Fitting a nanobody to an EthD domain-containing protein

The site on this EthD domain-containing protein poses a problem of mixed chemistry. Its helices and strands present methionines, leucines and tyrosines alongside glutamates, an arginine and small hydroxyl side chains. A binder has to cover the nonpolar surface while leaving the polar groups either a partner or access to water.

The target sequence is: MIKVVTLLFKKPGLSKDEFRDYYENHHCQLGEKYLAPHALRYVRRYPILAGDGADDPEFDVMMEVWFENYHAMESAMGEMTTETAQAELSEDEEKLFDRDRTQSFIVDECESDLDVAEAQRDQEEL

The starting nanobody, of 120 residues, is: QLQLVESGGGLVQPGGSLRLSCEASGFLYLLDLMAWYRQAPGKQRELVAFIFLLGGTRYADSVKGRFTISRDNAKNTVYLQMNSLRPEDTAIYYCAKGTIINFRLRDIYWGKGTPVTVSS

The predicted pose of the binder on its target:
């Protein structure tokens, strides 16, 4: 499974509400158009601050796309890199994001098996 | 740091073949692709083909079935095999490297180009 993570920054001058409303009601539909045949998940994660705001994350949205394999990822990227797709995506991206700050990467995910860990804890007579 | 050096262009008759080479110096990463573009006189530069690091390929409709993009990881080189060439394939052919960031092909690096002429 391939997970592509993108850290996104809102364009200066947008409010957080304007940014989220446009992304969720307009821009994500463009992503859905090109991802739906290929992707397993398309997720936007908006930070919810749990303190007094002193430790705000630098990004405004963590966006994730999941693919079954590299072939599926490359198929989606191939559709997005057509001249027509790039023109359409560029227009919306320019309205919404601080593009110079955008970061994309693939993650090497390591996951614990908490069911096994819980079973091991139960056997320790604690 | 990244440099792209194209070679293999030239004059060829209709129906002929050419093989273009692009030698890359520098690292390529999983979100990178290598591409061939072309620009005919008086026209905009257009995508011909691209290849992802792990071997996925895509072609413009106008060249599908006639052109093949391939790579040699040992030589860090990308090839464009052009068969059944037509006069409309006449252009300067550019090697390019780009990175997919937020669904956009960005940070494109261009080679100097290699001219291809298909003429009787």
């Amino acid at each position: 499974m391939i997970k592509v993570v993108t850290l996104l920054f809102k364009k200066p001058g947008l409010s957080k509400d304007e940014f989220r409303d446009y992304y969720e009601n307009h821009h994500c539909q463009l992503g859905e158009k090109y991802l739906a045949p290929h992707a397993l998940r398309y997720v936007r994660r908006y930070p919810i601050l749990a303190g007094d705001g002193a430790d705000d994350p630098e990004f405004d949205v963590m966006m994730e796309v999941w693919f079954e394999n590299y072939h599926a990822m490359e198929s989606a990227m191939g559709e997005m890199t057509t001249e027509t797709a790039q023109a359409e995506l560029s227009e919306d991206e320019e309205k919404l994001f601080d593009r110079d700050r955008t970061q994309s990467f693939i993650v090497d995910e390591c996951e614990s098996d908490l069911d096994v860990a819980e079973a091991q804890r139960d056997q320790e007579e604690l | 740091q990244l440099q792209l050096v194209e070679s293999g262009g030239g004059l060829v008759q209709p129906g002929g073949s050419l093989r273009l080479s692009c030698e890359a110096s520098g690292f390529l990463y999983l979100l990178d692709l290598m591409a061939w573009y072309r620009q005919a006189p008086g026209k905009q530069r257009e995508l011909v083909a691209f290849i992802f690091l792990l071997g996925g390929t895509r072609y413009a409709d106008s060249v599908k079935g006639r052109f093949t993009i391939s790579r040699d990881n040992a030589k860090n080189t990308v090839y464009l095999q052009m068969n059944s060439l037509r006069p409309e394939d006449t252009a300067i052919y550019y090697c390019a490297k780009g990175t997919i960031i937020n669904f956009r092909l960005r940070d494109i690096y261009w080679g100097k180009g290699t001219p291809v002429t298909v003429s009787s």

Every structure here is modelled, and every effect on binding is a computational judgment of that modelled interface, not a measurement. Residues are numbered sequentially along each chain, without an antibody numbering scheme. Each variant is made from, and compared with, the parent sequence, meaning the best design so far.

The predicted affinity conferred by mutating phenylalanine 103 to arginine, in CDR3, trails far behind that of the parent sequence. The binder's Phe103 rests among target Leu35, Tyr42, Met63, Val65 and Met80, and its backbone hydrogen-bonds to target Gln86. With arginine, the binder cannot be placed reliably. A charge is probably costly in such nonpolar surroundings, and phenylalanine stays.

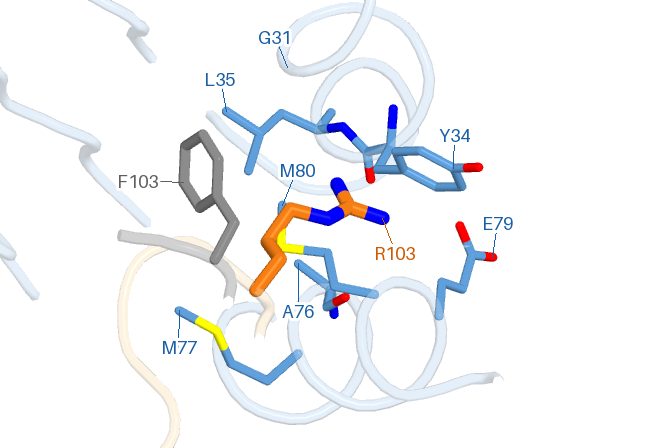
Phenylalanine 103 (gray) to arginine (orange), overlaid on the parent's pose, with target residues including Leu35, Met77 and Met80 in blue. Throughout, dashed lines are the polar contacts of just the one model drawn; a bond that most other predictions lack is treated as absent in the text.

For the phenylalanine 103 to isoleucine variant, binding is predicted to deteriorate. Again no dependable bound arrangement emerges. Isoleucine is hydrophobic but smaller and branched, which suggests that this pocket calls for the size and flat shape of the ring as well as its nonpolar character. The mutation is dropped.

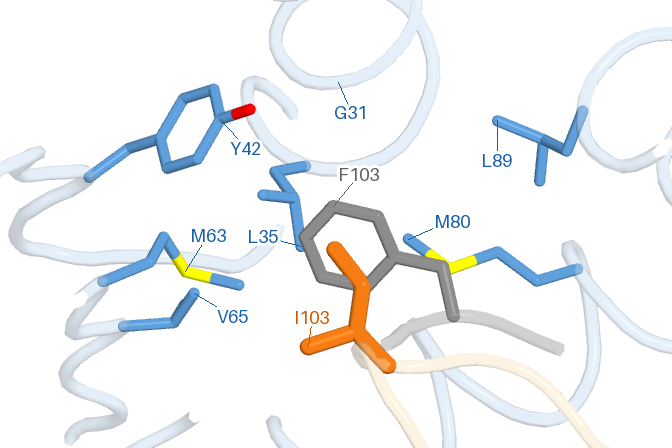
Phenylalanine 103 to isoleucine, among target Leu35, Tyr42, Met63, Val65 and Met80.

The CDR1 variant leucine 31 to tyrosine is computed to be affinity-lowering. The leucine lies against target Ser104 and Ile106 on a strand, while the tyrosine complex is too uncertain to read for contacts. A rigid ring with a hydroxyl may be too bulky or too polar here, and leucine is retained.

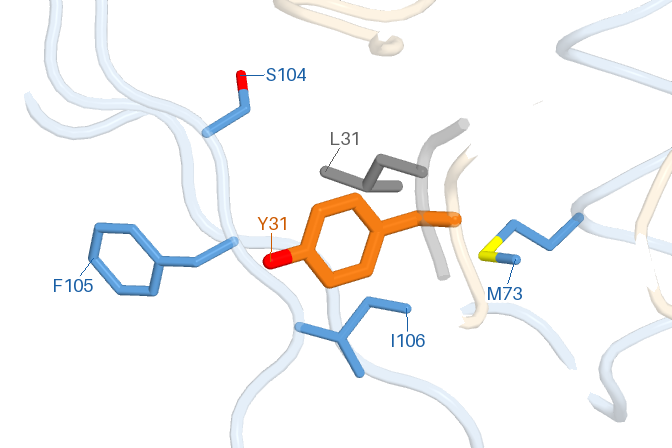
Leucine 31 to tyrosine, near target Met73, Ser104 and Ile106.

Against the target, the CDR3 variant isoleucine 101 to asparagine is predicted to perform on par with the parent sequence. Both side chains touch target Thr102, and the amide adds a hydrogen bond to its backbone. Nearby, binder Phe103 gains target Val4 and Phe67 but loses Tyr42 and its bond to Gln86. Such gains and losses may cancel, and the mutation is not kept.

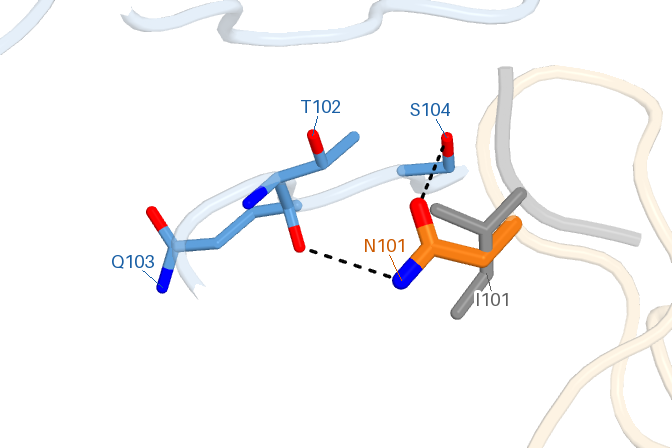
Isoleucine 101 to asparagine, beside target Thr102, Gln103 and Ser104.

Carrying arginine 106 to aspartate in CDR3, the binder is expected to bind like the parent sequence. The arginine leans on target Arg99 and hydrogen-bonds to its backbone, whereas aspartate trades that bond for a salt bridge to the same residue. An ion pair must pay for shedding water, which may be why the trade is even. Arginine remains.

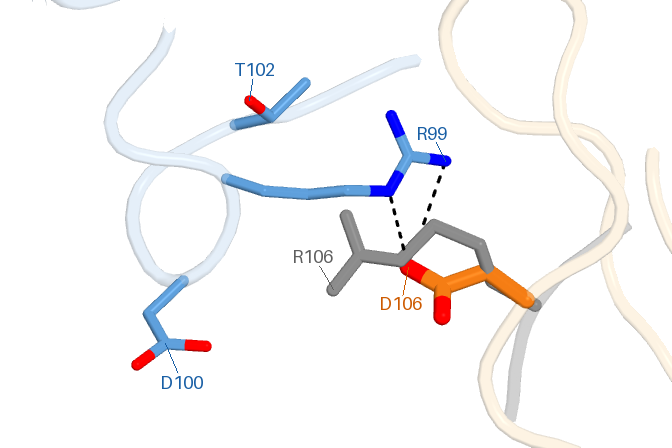
Arginine 106 to aspartate, with target Arg99, Asp100 and Thr102.

The arginine 104 to threonine form of the binder is predicted to grip the target more tightly. This CDR3 arginine hydrogen-bonds to target Gln86 and Ser90 and pairs with Glu93, but also sits near the target's positive Arg99. Threonine hydrogen-bonds to both Glu93 and Arg99 and touches target Leu89, which binder Phe103 now reaches too. A small neutral hydroxyl plausibly suits these opposite charges by engaging both and repelling neither, although binder Arg106 now approaches the charge of Arg99. This variant becomes the parent sequence.

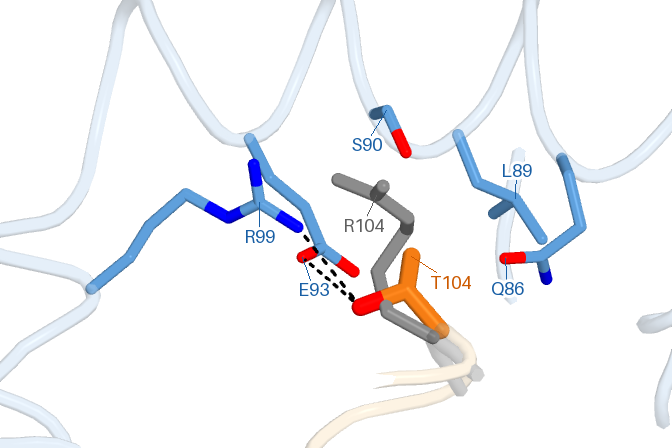
Arginine 104 to threonine, with target Gln86, Leu89, Ser90, Glu93 and Arg99.

The modelled affinity conferred by isoleucine 101 to lysine roughly equals that of the parent sequence. The side chain's contact shifts from target Thr102 to Ser104, and binder Asn102 loses touch with target Thr6. Lysine's long hydrocarbon stem may stand in for isoleucine without adding anything, and the parent is unchanged.

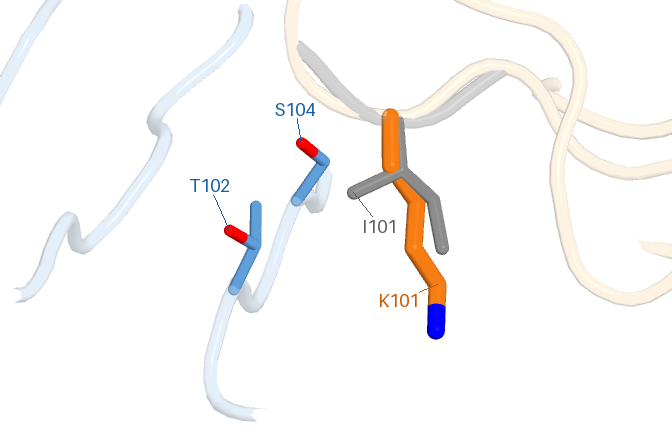
Isoleucine 101 to lysine, beside target Thr102 and Ser104.

For the CDR2 variant phenylalanine 52 to lysine, predicted binding deteriorates sharply. The ring covers target Glu74, Met77 and Gly78 along a helix, and the lysine variant yields no trustworthy placement. Although a nearby glutamate might seem to invite a positive charge, a broad nonpolar face over the methionine and glycine apparently matters more. Phenylalanine stays.

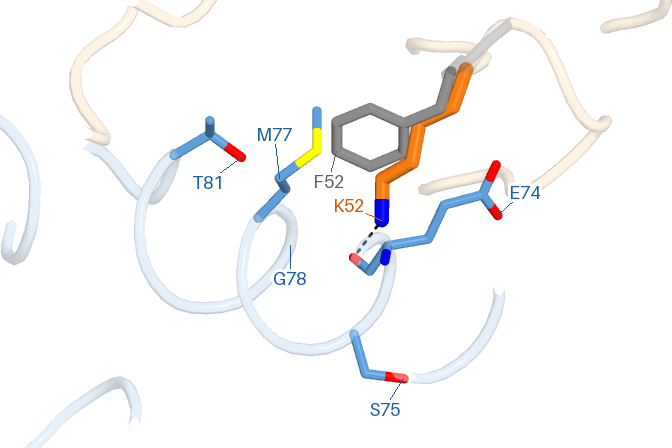
Phenylalanine 52 to lysine, near target Glu74, Met77 and Gly78.

The variant glycine 56 to alanine, also in CDR2, is computed to be affinity-preserving. The binder's backbone hydrogen bond to target Glu74 persists, and the new methyl group touches that residue. The added contact seems too small to matter, and alanine is not adopted.

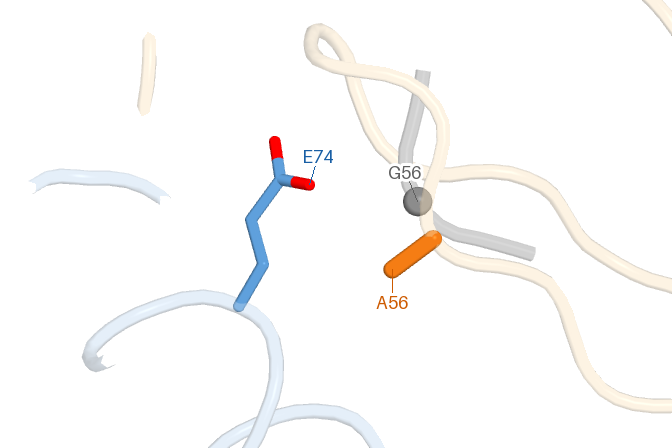
Glycine 56 to alanine, beside target Glu74.

Against the target, the leucine 53 to valine variant is expected to match the parent sequence. Either side chain at this CDR2 position only grazes target Glu74, which probably explains the indifference. Binder Arg58 loses its hydrogen bond to the backbone of target Gly78 at no evident cost. Leucine is kept.

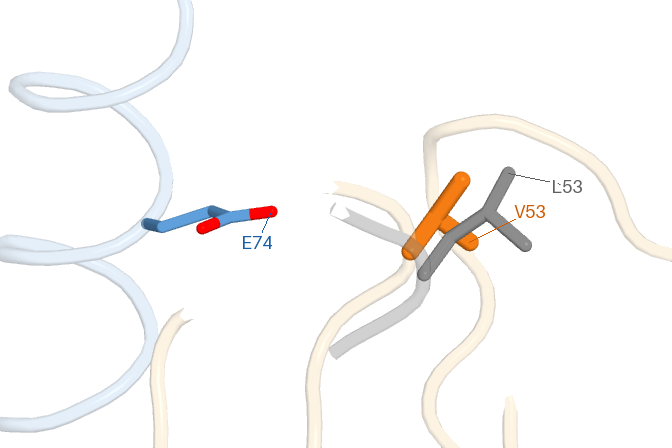
Leucine 53 to valine, near target Glu74.

Carrying glycine 56 to valine, the binder is predicted to bind better than the parent sequence. Valine keeps glycine's backbone bond to target Glu74 and adds side-chain contact with it. Alanine does the same, so the contacts alone do not explain the difference. The larger, branched group may cover more surface or steady the loop. Val56 joins the parent sequence.

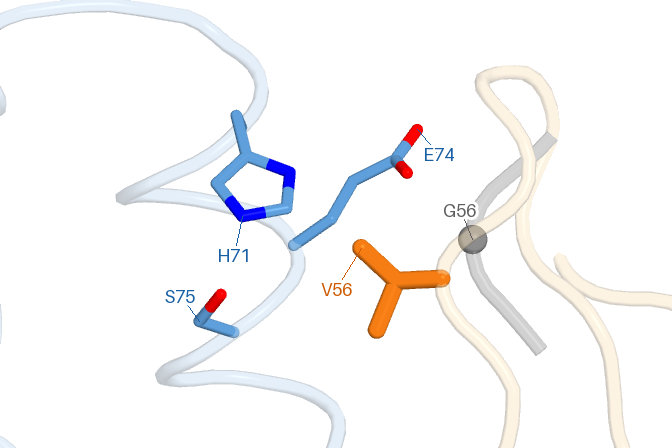
Glycine 56 to valine, with target His71, Glu74 and Ser75.

The arginine 58 to threonine form is modelled as gripping the target about as tightly as the parent. At this stage the CDR2 arginine lies against target Gly78 and Thr82, while the shorter threonine hardly reaches Gly78. Those contacts therefore appear to contribute little, and the mutation is left behind.

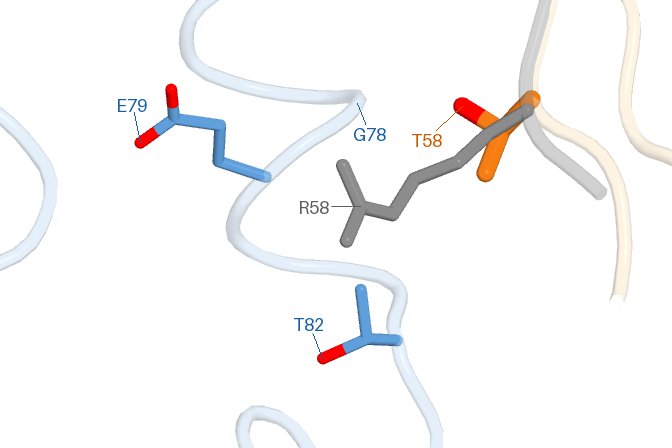
Arginine 58 to threonine, near target Gly78, Glu79 and Thr82.

The predicted affinity conferred by leucine 54 to tyrosine, in CDR2, exceeds that of the parent sequence. Both residues rest on target Tyr70 and Glu74 and make a backbone hydrogen bond to Glu74. Elsewhere, binder Val56 gains contact with target His71, and binder Asn102 loses its backbone bond to target Ser104. The broader aromatic face may fit this helix more snugly. Tyr54 is carried forward.

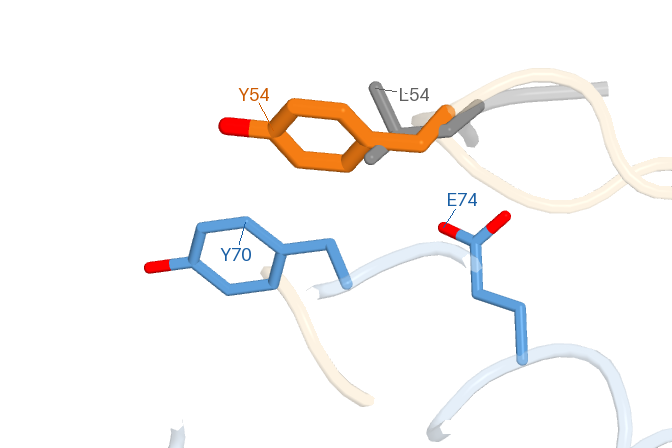
Leucine 54 to tyrosine, with target Tyr70 and Glu74.

For isoleucine 101 to asparagine, now made in the updated parent sequence, binding is predicted to weaken. Asparagine keeps the contact with target Thr102 and adds hydrogen bonds to its backbone and to target Ser104. However, binder Phe103 loses target Gly31 and Tyr42, and binder Ile100 loses target Thr81. The new bonds may not repay the lost packing, so a mutation that is neutral in one background can cost in another. Isoleucine stays.

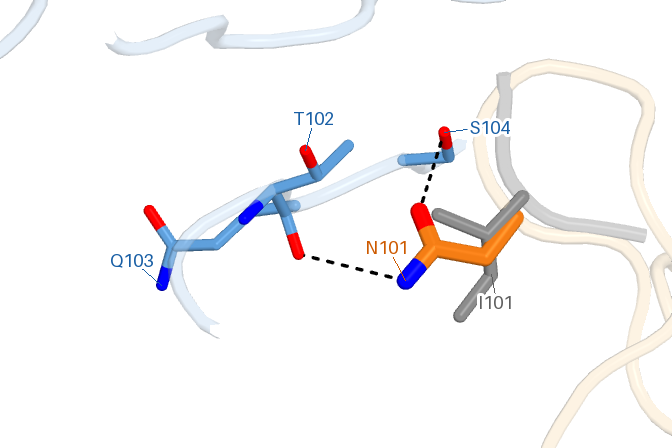
Isoleucine 101 to asparagine, alongside target Thr102, Gln103 and Ser104.

The CDR2 variant phenylalanine 50 to asparagine is computed to be affinity-enhancing. The ring sits against target Gly78 and Thr81, whereas asparagine hydrogen-bonds to Thr81, and binder Ile100 gives up its own contact with that threonine. A compact amide probably suits the threonine's hydroxyl better than a large nonpolar ring does. Asn50 enters the parent sequence.

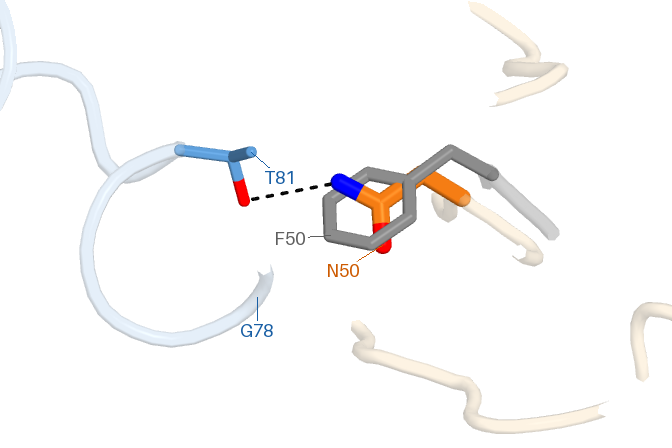
Phenylalanine 50 to asparagine, with target Gly78 and Thr81.

Against the target, the CDR3 variant isoleucine 100 to tyrosine is predicted to perform far worse than the parent sequence. Tyrosine keeps isoleucine's contact with target Met77 and adds hydrogen bonds to that residue's backbone and to target Thr81, while binder Asn50 loses its bond to Thr81. The ring may crowd out the asparagine, but the contacts do not account for so large a loss. Isoleucine is retained.

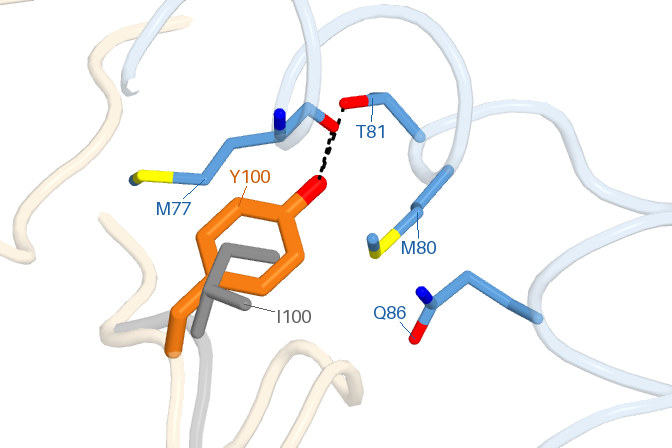
Isoleucine 100 to tyrosine, among target Met77, Met80, Thr81 and Gln86.

The best design overall combines arginine 104 to threonine, glycine 56 to valine, leucine 54 to tyrosine and phenylalanine 50 to asparagine. It is predicted to bind far better than the starting nanobody, and its interface is modelled with confidence.

Its sequence is: QLQLVESGGGLVQPGGSLRLSCEASGFLYLLDLMAWYRQAPGKQRELVANIFLYGVTRYADSVKGRFTISRDNAKNTVYLQMNSLRPEDTAIYYCAKGTIINFTLRDIYWGKGTPVTVSS

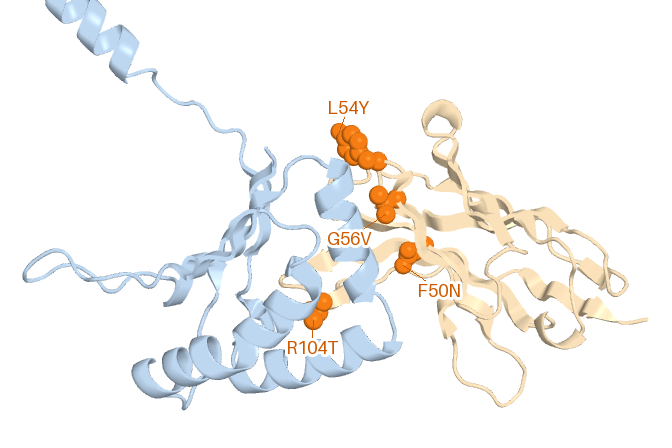
The final complex, with the target pale blue, the binder pale orange and the side chains that differ from the start as orange spheres.

The predictions favor a binder built on two phenylalanines, Phe103 in the pocket lined by target Leu35, Tyr42, Met63, Val65 and Met80, and Phe52 over target Met77 and Gly78. Along the target helix bearing Tyr70, His71 and Glu74, they favor an aromatic tyrosine at binder position 54 and a branched valine at 56, with the CDR2 backbone hydrogen-bonding to Glu74. Polar spots call for small neutral partners, with binder Asn50 facing target Thr81 and binder Thr104 engaging target Glu93 and Arg99. Binder positions 53, 58 and 106 tolerate the substitutions tried, and position 101 gains nothing from either replacement.

The predictions argue against a positive charge in place of either phenylalanine, a smaller aliphatic group at binder position 103, and tyrosine in place of binder Leu31 or Ile100. They also caution against trusting an added hydrogen bond without checking which contacts its neighbors lose.